# Designing a Small Binder for a PilZ Domain

The site considered here, on a PilZ domain-containing protein from Oceanospirillales, poses a mixed chemical problem. It exposes strand and loop backbone, whose polar groups need partners once water is displaced, among methionine and aromatic side chains that offer greasy, irregular surfaces. An 80-residue minibinder must accommodate both. All structures and binding effects below are computed estimates that would need confirmation by experiment.

Target sequence: MIDRDYSEKRGYMRMNMDAPATLKLADGTQKHCTCKDLSAIGMLLETDTAIPLDDTLEVHVPAFSNQFSPLDAEVRVTRVDEPEPGLYHLGVEILQMK

Starting binder: HGEYSVTFDKKNPKGNLPKILEKILKGDDPEIQRKGRKKYEAALKFVKENPDLSPEEIMQVAILLVLAVNEEIKKKLKAQ

Modelled complex:
Amino acid sequence: MIDRDYSEKRGYMRMNMDAPATLKLADGTQKHCTCKDLSAIGMLLETDTAIPLDDTLEVHVPAFSNQFSPLDAEVRVTRVDEPEPGLYHLGVEILQMK
Amino acid sequence: HGEYSVTFDKKNPKGNLPKILEKILKGDDPEIQRKGRKKYEAALKFVKENPDLSPEEIMQVAILLVLAVNEEIKKKLKAQ
């Protein structure tokens, strides 16, 4: 019943948003996505690109000015859903922050 | 009890930072509370020093703050 109670005891934070982001695939290809949810261990990403389970990639949120650092994360795909044809929701595990 | 969850409000972007602090202070670990407040103060300082930030840029600061707090929690758990 209560995965949230377990999370709260650990004190981790979550944030829901609609943040534009970029995926950098292992072959160097860059794709646009939307970050929908961020937690200590993962992200929920929405994209039009099929990415296989267990692939490793980078998620990048660009700096809009040179006065602060961009977000970079190395992630692994742990879940792939296709709620509509050609639209994918990727559950990803955060492996390393920049 | 969604104390550890924040939904980013684009219509009041700067107001999201105090909401994040409120969640930090609801935690049970005084060291995490103290470190989280310090990171919040750094985020607030950045926003004050850059008064023309867009809502998207403030969202990125909020993301960085949440991630920084979560990294401190992970670091403490690994040290145990």
């Amino acid at each position: 019943m209560i995965d949230r109670d377990y999370s709260e005891k650990r004190g981790y934070m979550r944030m829901n948003m609609d943040a534009p982001a970029t995926l950098k695939l292992a072959d160097g290809t860059q794709k646009h996505c939307t970050c929908k949810d961020l937690s200590a261990i993962g992200m929920l990403l929405e994209t039009d690109t099929a990415i296989p389970l267990d692939d490793t990639l980078e998620v990048h949120v660009p700096a809009f000015s040179n006065q602060f650092s961009p977000l970079d994360a190395e992630v692994r795909v742990t879940r792939v859903d296709e709620p509509e044809p050609g639209l994918y929701h990727l559950g990803v595990e955060i492996l390393q922050m920049k | 009890h969604g104390e550890y969850s924040v939904t980013f409000d684009k219509k009041n972007p700067k107001g999201n930072l105090p909401k994040i602090l409120e969640k930090i202070l609801k935690g049970d670990d005084p060291e995490i509370q103290r470190k989280g407040r310090k990171k919040y103060e750094a985020a607030l300082k950045f926003v004050k020093e850059n008064p023309d930030l867009s809502p998207e840029e403030i969202m990125q600061v909020a993301i960085l703050l949440v991630l920084a707090v979560n990294e401190e929690i992970k670091k403490k758990l690994k040290a145990q």

Numbered three-letter names denote target residues, while binder residues are spelled out. Initially, the binder's first strand pairs with Arg14 and Asn16, and its third helix lies across Tyr12, Met13, Met15 and Met17. Each trial is compared with the template, the best design up to that point.

## The third helix and a nearby loop

Trial 1 changes asparagine 70 to aspartate and lysine 74 to methionine, both in the third helix. The asparagine lies against Tyr12, Met13 and Ala40 and hydrogen-bonds to the Met13 backbone; the lysine touches Tyr12 and bonds to the Ala40 backbone. With these edits, binding is likely to be better, and the variant becomes the template. Aspartate 70 bonds to the backbone of both Met13 and Ala40, while methionine 74 keeps only the Tyr12 contact. A carboxylate, accepting hydrogen bonds through either oxygen, may bridge these loops well, although the edits are not separated.

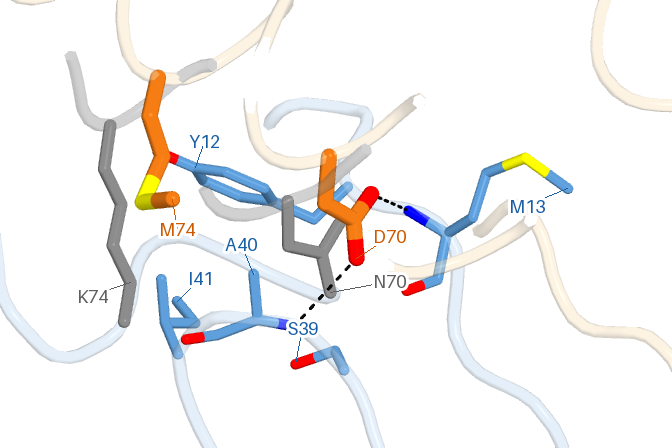
Asparagine 70 to aspartate and lysine 74 to methionine near Tyr12, Met13 and Ala40, with old side chains gray, new ones orange and target residues blue. Throughout, dashed lines are the polar contacts of just the one model drawn; the text follows the consensus of the predictions, so the two can differ.

Trial 2 changes glycine 27 to tyrosine, at a loop position without steady target contact, and isoleucine 63 to methionine, where the third helix meets Met15 and Met17. Swapped into the template, the pair boosts predicted binding and is carried forward. Tyrosine 27 rests on Gly11 and bonds to the backbone of Gly11 and Met13, and the longer, flexible methionine additionally reaches Leu38. Either extension of the interface could account for the gain.

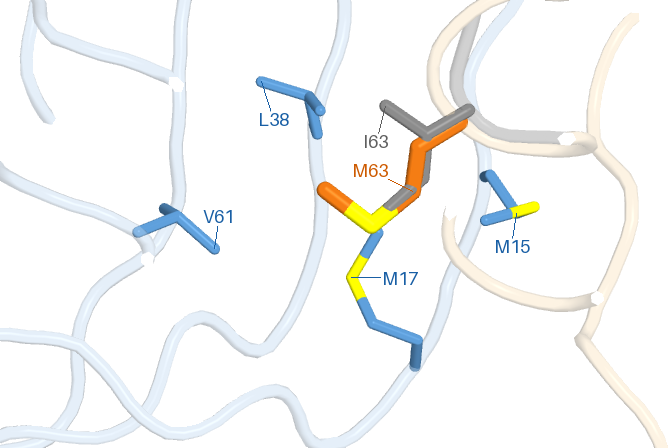
Isoleucine 63 to methionine among Met15, Met17, Leu38 and Val61.

## The strand and the flanks of the interface

Trial 3 changes serine 5 to glutamate and lysine 10 to glutamate. The serine, on the strand, bonds to Asn16; the loop lysine grazes Asp18. The modelled interface is plausibly as stable as before, and the template stands. Glutamate 5 keeps the Asn16 bond and forms a salt bridge with Arg4, but nearby Glu8 and Asp37 may repel it enough to cancel the benefit. Glutamate 10 makes no lasting contact.

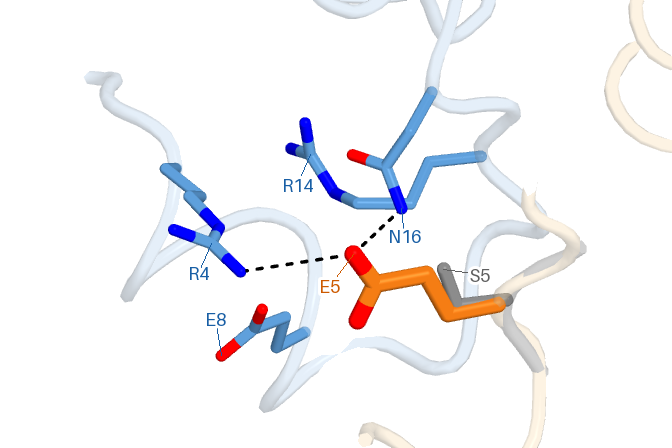
Serine 5 to glutamate near Arg4, Glu8, Arg14 and Asn16.

Trial 4 changes asparagine 50 to glutamine, in a loop that brushes Gln67, and aspartate 70 to glutamate, at the bridge between Met13 and Ala40. Predicted affinity falls sharply. No reliable bound arrangement emerges, so there are no new contacts to inspect. Glutamate preserves the charge, but its extra methylene may carry the carboxylate past its backbone partners.

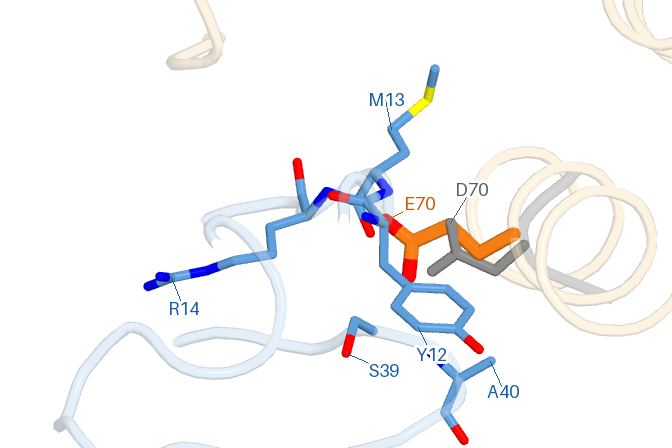
Aspartate 70 to glutamate near Tyr12, Met13 and Ala40, with the variant laid onto the template's pose.

Trial 5 changes tyrosine 4 to glutamine and phenylalanine 46 to lysine. The tyrosine touches Gly11 and pairs with the Arg14 backbone; the phenylalanine, in the second helix, contacts Gln67 and Phe68. Given these edits, the model expects essentially unaltered binding, and neither is kept. Glutamine loses Gly11 but preserves the backbone pairing, and lysine still lies against Phe68, suggesting that neither ring is essential.

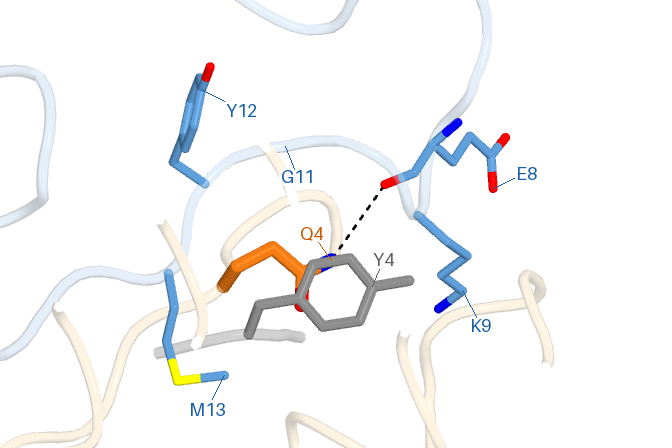
Tyrosine 4 to glutamine near Gly11, Tyr12 and Met13.

Trial 6 changes methionine 63 to asparagine and aspartate 70 to glutamine, replacing the contact with Met15, Met17 and Leu38 and the bridge between Met13 and Ala40. The model estimates greatly diminished binding. The binder shifts: asparagine 63 bonds to the Asp18 backbone and glutamine 70 to that of Met13, Leu38 and Ala40, while the strand loses its pairing with Arg14. The new bonds apparently cannot repay the lost pairing and hydrophobic packing.

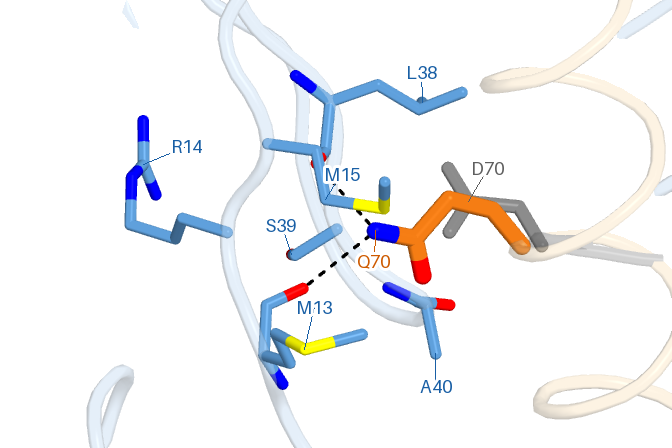
Aspartate 70 to glutamine near Met13, Leu38 and Ala40, with the old binder laid onto the new pose.

Trial 7 changes glycine 2 to serine, in a loop skimming Glu8, along with glutamate 56 to aspartate, leucine 64 to glutamate and isoleucine 73 to valine. These helix residues touch Phe64, Phe68 and Tyr12, respectively. With this set, binding is likely to be comparable, so the template remains. Serine bonds to Glu8, aspartate and valine keep their predecessors' partners, and glutamate 64 only brushes Phe68 and Ser69. These positions seem tolerant, though small gains and losses could be cancelling.

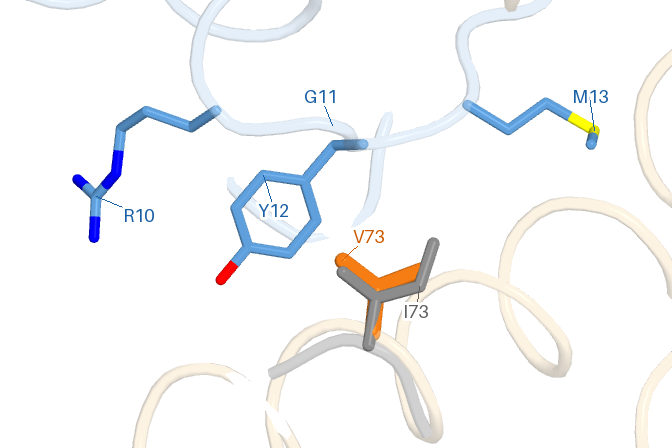
Isoleucine 73 to valine near Gly11, Tyr12 and Met13.

## The target segment from Gly11 to Asn16

Trial 8 changes threonine 7 to leucine, on the strand where the threonine bonds to Asn16, and isoleucine 24 to tyrosine, where the first helix touches Met13. Introduced into the template, the pair severely impairs predicted binding. No dependable pose is found. Leucine lacks a hydroxyl to offer Asn16, and tyrosine may crowd Met13, but the contributions cannot be distinguished.

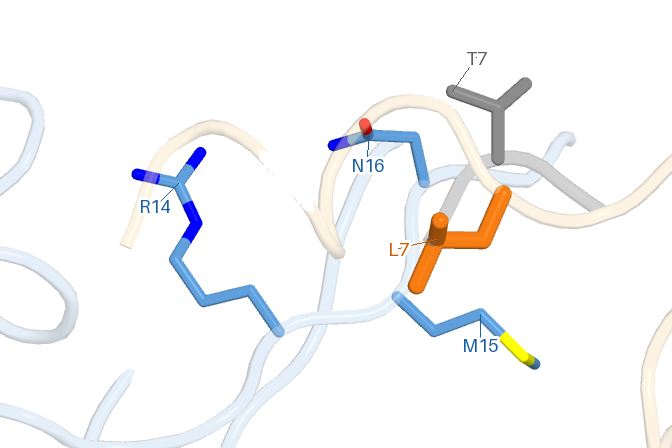
Threonine 7 to leucine near Arg14, Met15 and Asn16, with the variant laid onto the template's pose.

Trial 9 changes phenylalanine 8 to methionine and tyrosine 27 to leucine. The phenylalanine covers Met15 and pairs with the Asn16 backbone; the tyrosine bonds to the backbone of Gly11 and Met13. The modelled interface is plausibly much less stable. Methionine 8 still touches Met15 but loses the pairing, leucine 27 makes no steady contact, and methionine 59 parts from Met17 and Ala19. The rings may help seat the binder at both ends of this segment.

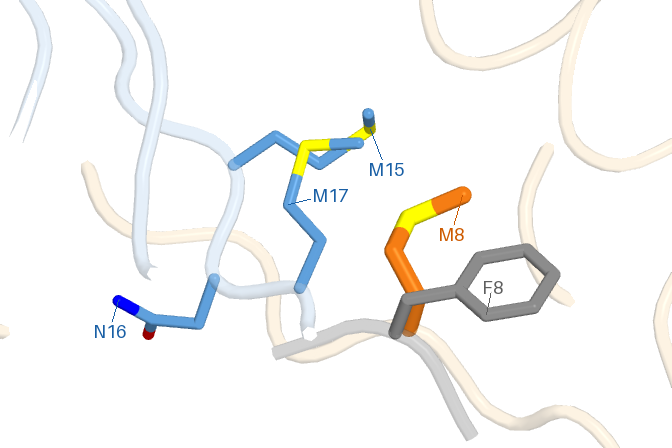
Phenylalanine 8 to methionine near Met15, Asn16 and Met17.

Trial 10 changes methionine 63 to threonine, against Met15, Met17 and Leu38, and aspartate 70 to arginine, between Met13 and Ala40. Predicted affinity drops steeply. The binder has no credible placement. Threonine is probably too short for the hydrophobic patch, and arginine puts a bulky hydrogen-bond donor where a compact acceptor sat.

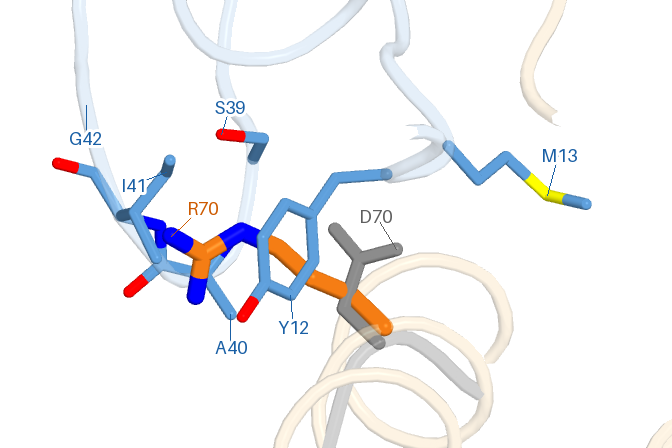
Aspartate 70 to arginine near Met13, Ser39 and Ala40, with the variant laid onto the template's pose.

Trial 11 changes glycine 2 to arginine, where the chain passes lightly by Glu8, and aspartate 70 to valine, at the Met13–Ala40 bridge. Given these edits, the model expects strongly diminished binding. The pose shifts, arginine finds no steady partner, and valine touches only Ala40. A nonpolar side chain cannot satisfy the backbone groups here, and a new salt bridge from lysine 10 to Asp18 seemingly fails to compensate.

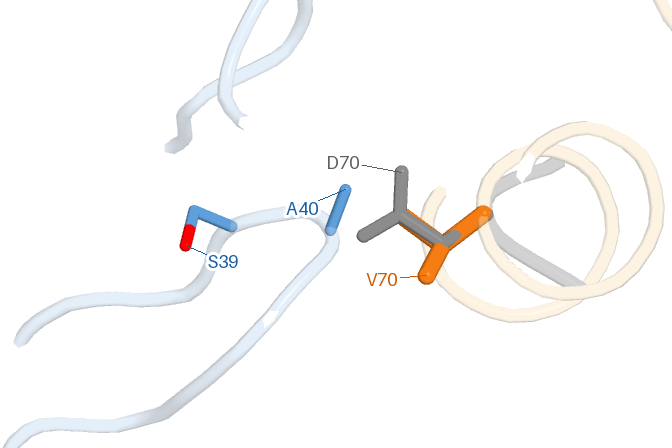
Aspartate 70 to valine near Ser39 and Ala40, with the old binder laid onto the new pose.

Trial 12 changes valine 6 to glutamine, in the strand paired with Arg14 and Asn16, and lysine 23 to asparagine, where the first helix grazes Met13. The model estimates a large loss of binding. Yet glutamine keeps the pairing and adds contact with Met15, and asparagine still grazes Met13. Tyrosine 27 loses some of its hold on Gly11 and Met13, but the contacts do not clearly explain so large an effect.

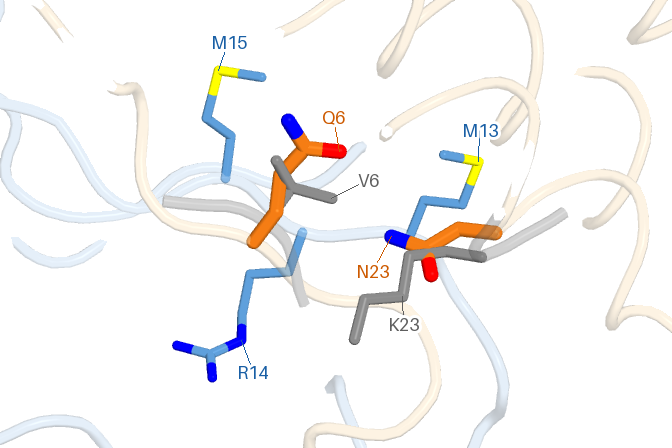
Valine 6 to glutamine and lysine 23 to asparagine near Met13, Arg14 and Met15.

## The length of the third helix and its surroundings

Trial 13 changes tyrosine 4 to alanine, asparagine 50 to alanine, aspartate 70 to glutamate and leucine 77 to tyrosine. The old residues respectively touch Gly11 while pairing with Arg14, brush Gln67, bridge Met13 and Ala40, and lie on Tyr12. With these edits, binding is likely to be far poorer. No trustworthy pose results. Glutamate 70, shared with trial 4, is the natural suspect, though the other edits may contribute.

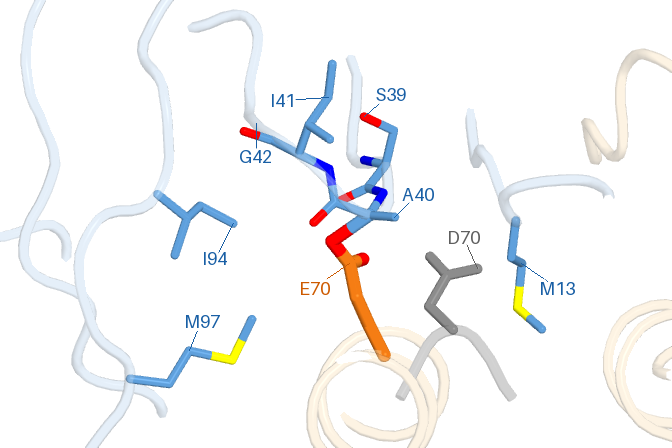
Aspartate 70 to glutamate near Met13, Ser39, Ala40 and Ile41.

Trial 14 changes glutamate 57 to methionine and valine 66 to alanine, both in the third helix. The glutamate touches Phe64 and Phe68 and bonds to Ser65; the valine sits against Met13, Arg14 and Met15. Placed in the template, the pair greatly weakens predicted binding. The bound arrangement is left uncertain. Alanine may open a cavity at the center of the interface, and methionine cannot reproduce the Ser65 bond.

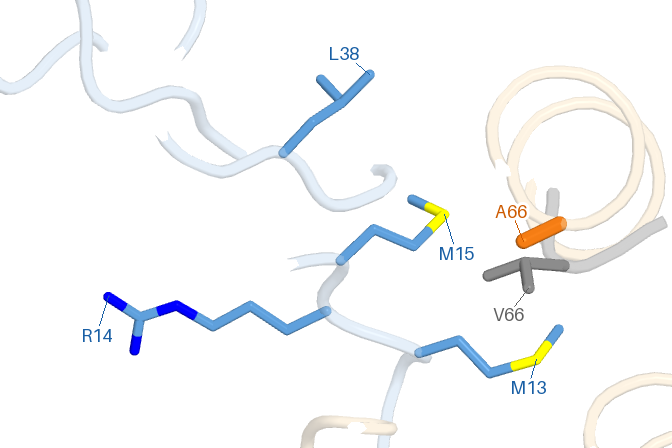
Valine 66 to alanine near Met13, Arg14, Met15 and Leu38.

Trial 15 changes lysine 10 to glutamine, tyrosine 27 to phenylalanine, phenylalanine 46 to methionine and leucine 53 to isoleucine. The lysine and leucine skim Asp18 and Gln67, respectively; the tyrosine bonds to Gly11 and Met13, and the phenylalanine touches Gln67 and Phe68. The modelled interface is plausibly just as stable, and the template is retained. Glutamine still skims Asp18, methionine keeps Phe68, and isoleucine loses contact. Phenylalanine 27 trades hydrogen bonds for packing on Met13, which, alongside trial 9, suggests that the ring matters more than the hydroxyl.

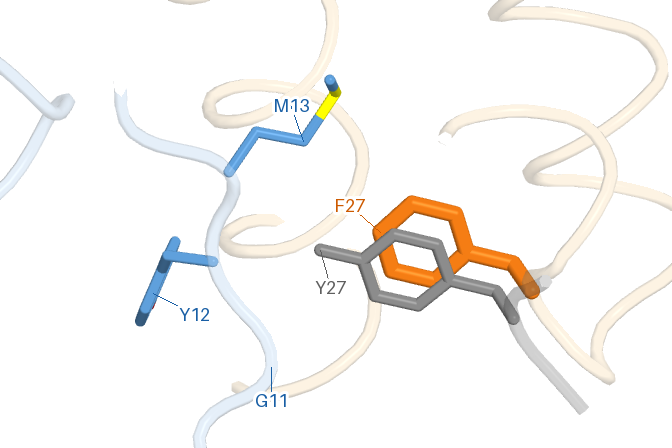
Tyrosine 27 to phenylalanine near Gly11, Tyr12 and Met13.

Trial 16 changes tyrosine 4 to methionine, isoleucine 24 to valine, leucine 67 to alanine and isoleucine 73 to leucine. Tyrosine 4 touches Gly11, the isoleucines touch Met13 and Tyr12, respectively, and leucine 67 contacts Leu38, Ser39, Ala40 and Met97. Predicted affinity goes down markedly. Methionine 4 meets Met13 and leucine 73 keeps Tyr12, but valine 24 only grazes Met13 and alanine 67 loses all steady contact. The vacated space at position 67 is the likeliest cause, though not an isolated one.

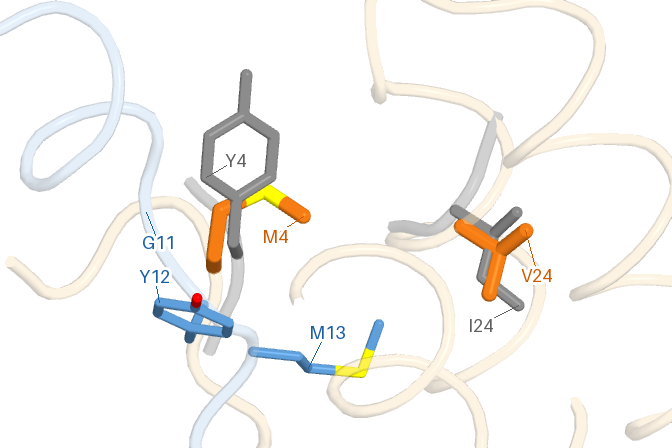
Tyrosine 4 to methionine and isoleucine 24 to valine near Gly11, Tyr12 and Met13.

## The amino terminus and the contacts around Tyr12

Trial 17 changes histidine 1 to asparagine, lysine 23 to glutamate, leucine 53 to phenylalanine and isoleucine 73 to valine. The histidine has no steady partner, the lysine and leucine brush Met13 and Gln67, respectively, and the isoleucine rests on Tyr12. Given these edits, the model expects improved binding, and the variant becomes the template. Asparagine 1 makes a backbone hydrogen bond with Arg10, and glycine 2 now pairs with Gly11. Glutamate 23 settles against Met13, phenylalanine 53 against Gln67 and Phe68, and valine 73 against Gly11 and Tyr12. The gain may come from securing both edges of the interface.

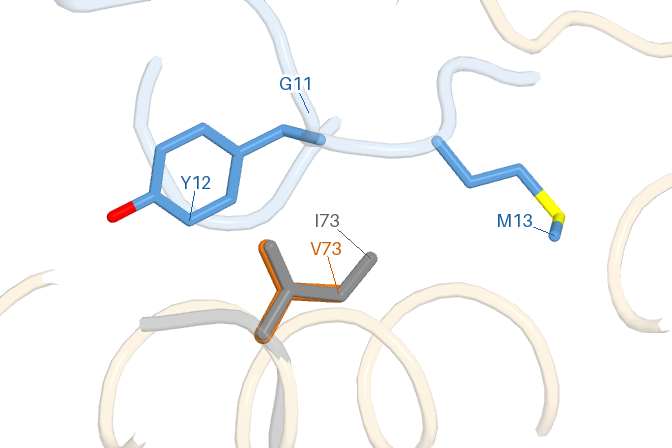
Isoleucine 73 to valine beside Gly11, Tyr12 and Met13.

Trial 18 changes glutamate 3 to proline, in the loop where the glutamate bonds to Tyr6, and aspartate 70 to asparagine, between Met13 and Ala40. The model estimates much weaker binding. Proline touches Glu8, and the terminal bonds to Arg10 and Gly11 disappear, perhaps because its ring constrains the backbone. Asparagine keeps the Met13 bond but loses that to Ala40.

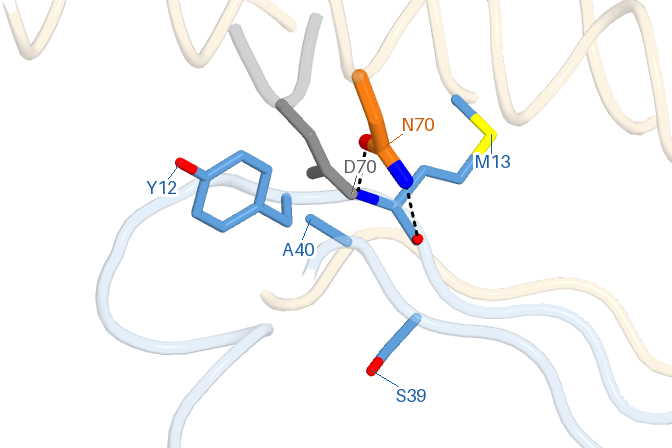
Aspartate 70 to asparagine near Tyr12, Met13, Ser39 and Ala40.

Trial 19 changes asparagine 1 to histidine, removing the residue bonded to Arg10, and aspartate 70 to asparagine, again at the Met13–Ala40 bridge. With these edits, binding is likely to be far poorer. Histidine only grazes Arg10, and asparagine once more lacks the Ala40 bond. Its amide matches aspartate in size but replaces an accepting oxygen with a donor, which may explain the recurring loss; both trials, however, also disturb the terminus.

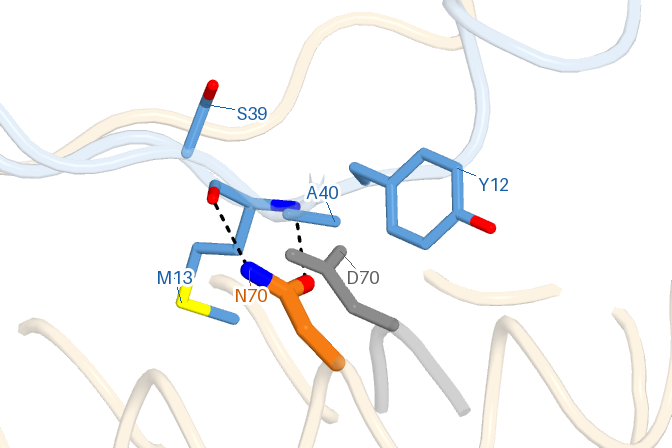
Aspartate 70 to asparagine beside Tyr12, Met13, Ser39 and Ala40.

## What the target asks of a binder

The best design is that of trial 17, which also carries the edits of trials 1 and 2. It is predicted to bind far better than the starting design, with a confidently modelled interface.

Final binder: NGEYSVTFDKKNPKGNLPKILEEILKYDDPEIQRKGRKKYEAALKFVKENPDFSPEEIMQVAMLLVLAVDEEVMKKLKAQ

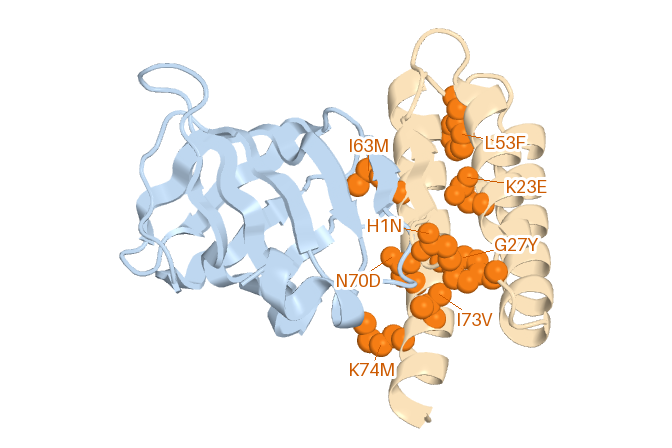
The final complex, with the target pale blue, the binder pale orange and side chains that differ from the start as orange spheres.

Because edits always come in groups, preferences at single positions remain inferences. The predictions most consistently favor aspartate at binder position 70, short and charged, bridging the backbone of Met13 and Ala40. Every variant replacing it, whether with a longer, neutral, nonpolar or positive residue, is predicted to bind much more weakly.

Around that anchor, they favor substantial hydrophobic side chains: methionine 63 against Met15, Met17 and Leu38, valine 66 against Met13 and Met15, and leucine 67 against Leu38 and Ala40. Nonpolar residues at 73, 74 and 77 cover Tyr12. They also favor a strand paired with Arg14 and Asn16, retaining valine 6, threonine 7 and phenylalanine 8, and a terminus that reaches Arg10 and Gly11. Aromatic rings suit positions 27 and 53, while positions 5, 10 and 46 appear permissive, with no evident reward for added charge. The predictions argue against shrinking the central hydrophobic side chains, disrupting the backbone pairing, or changing the length or charge of aspartate 70.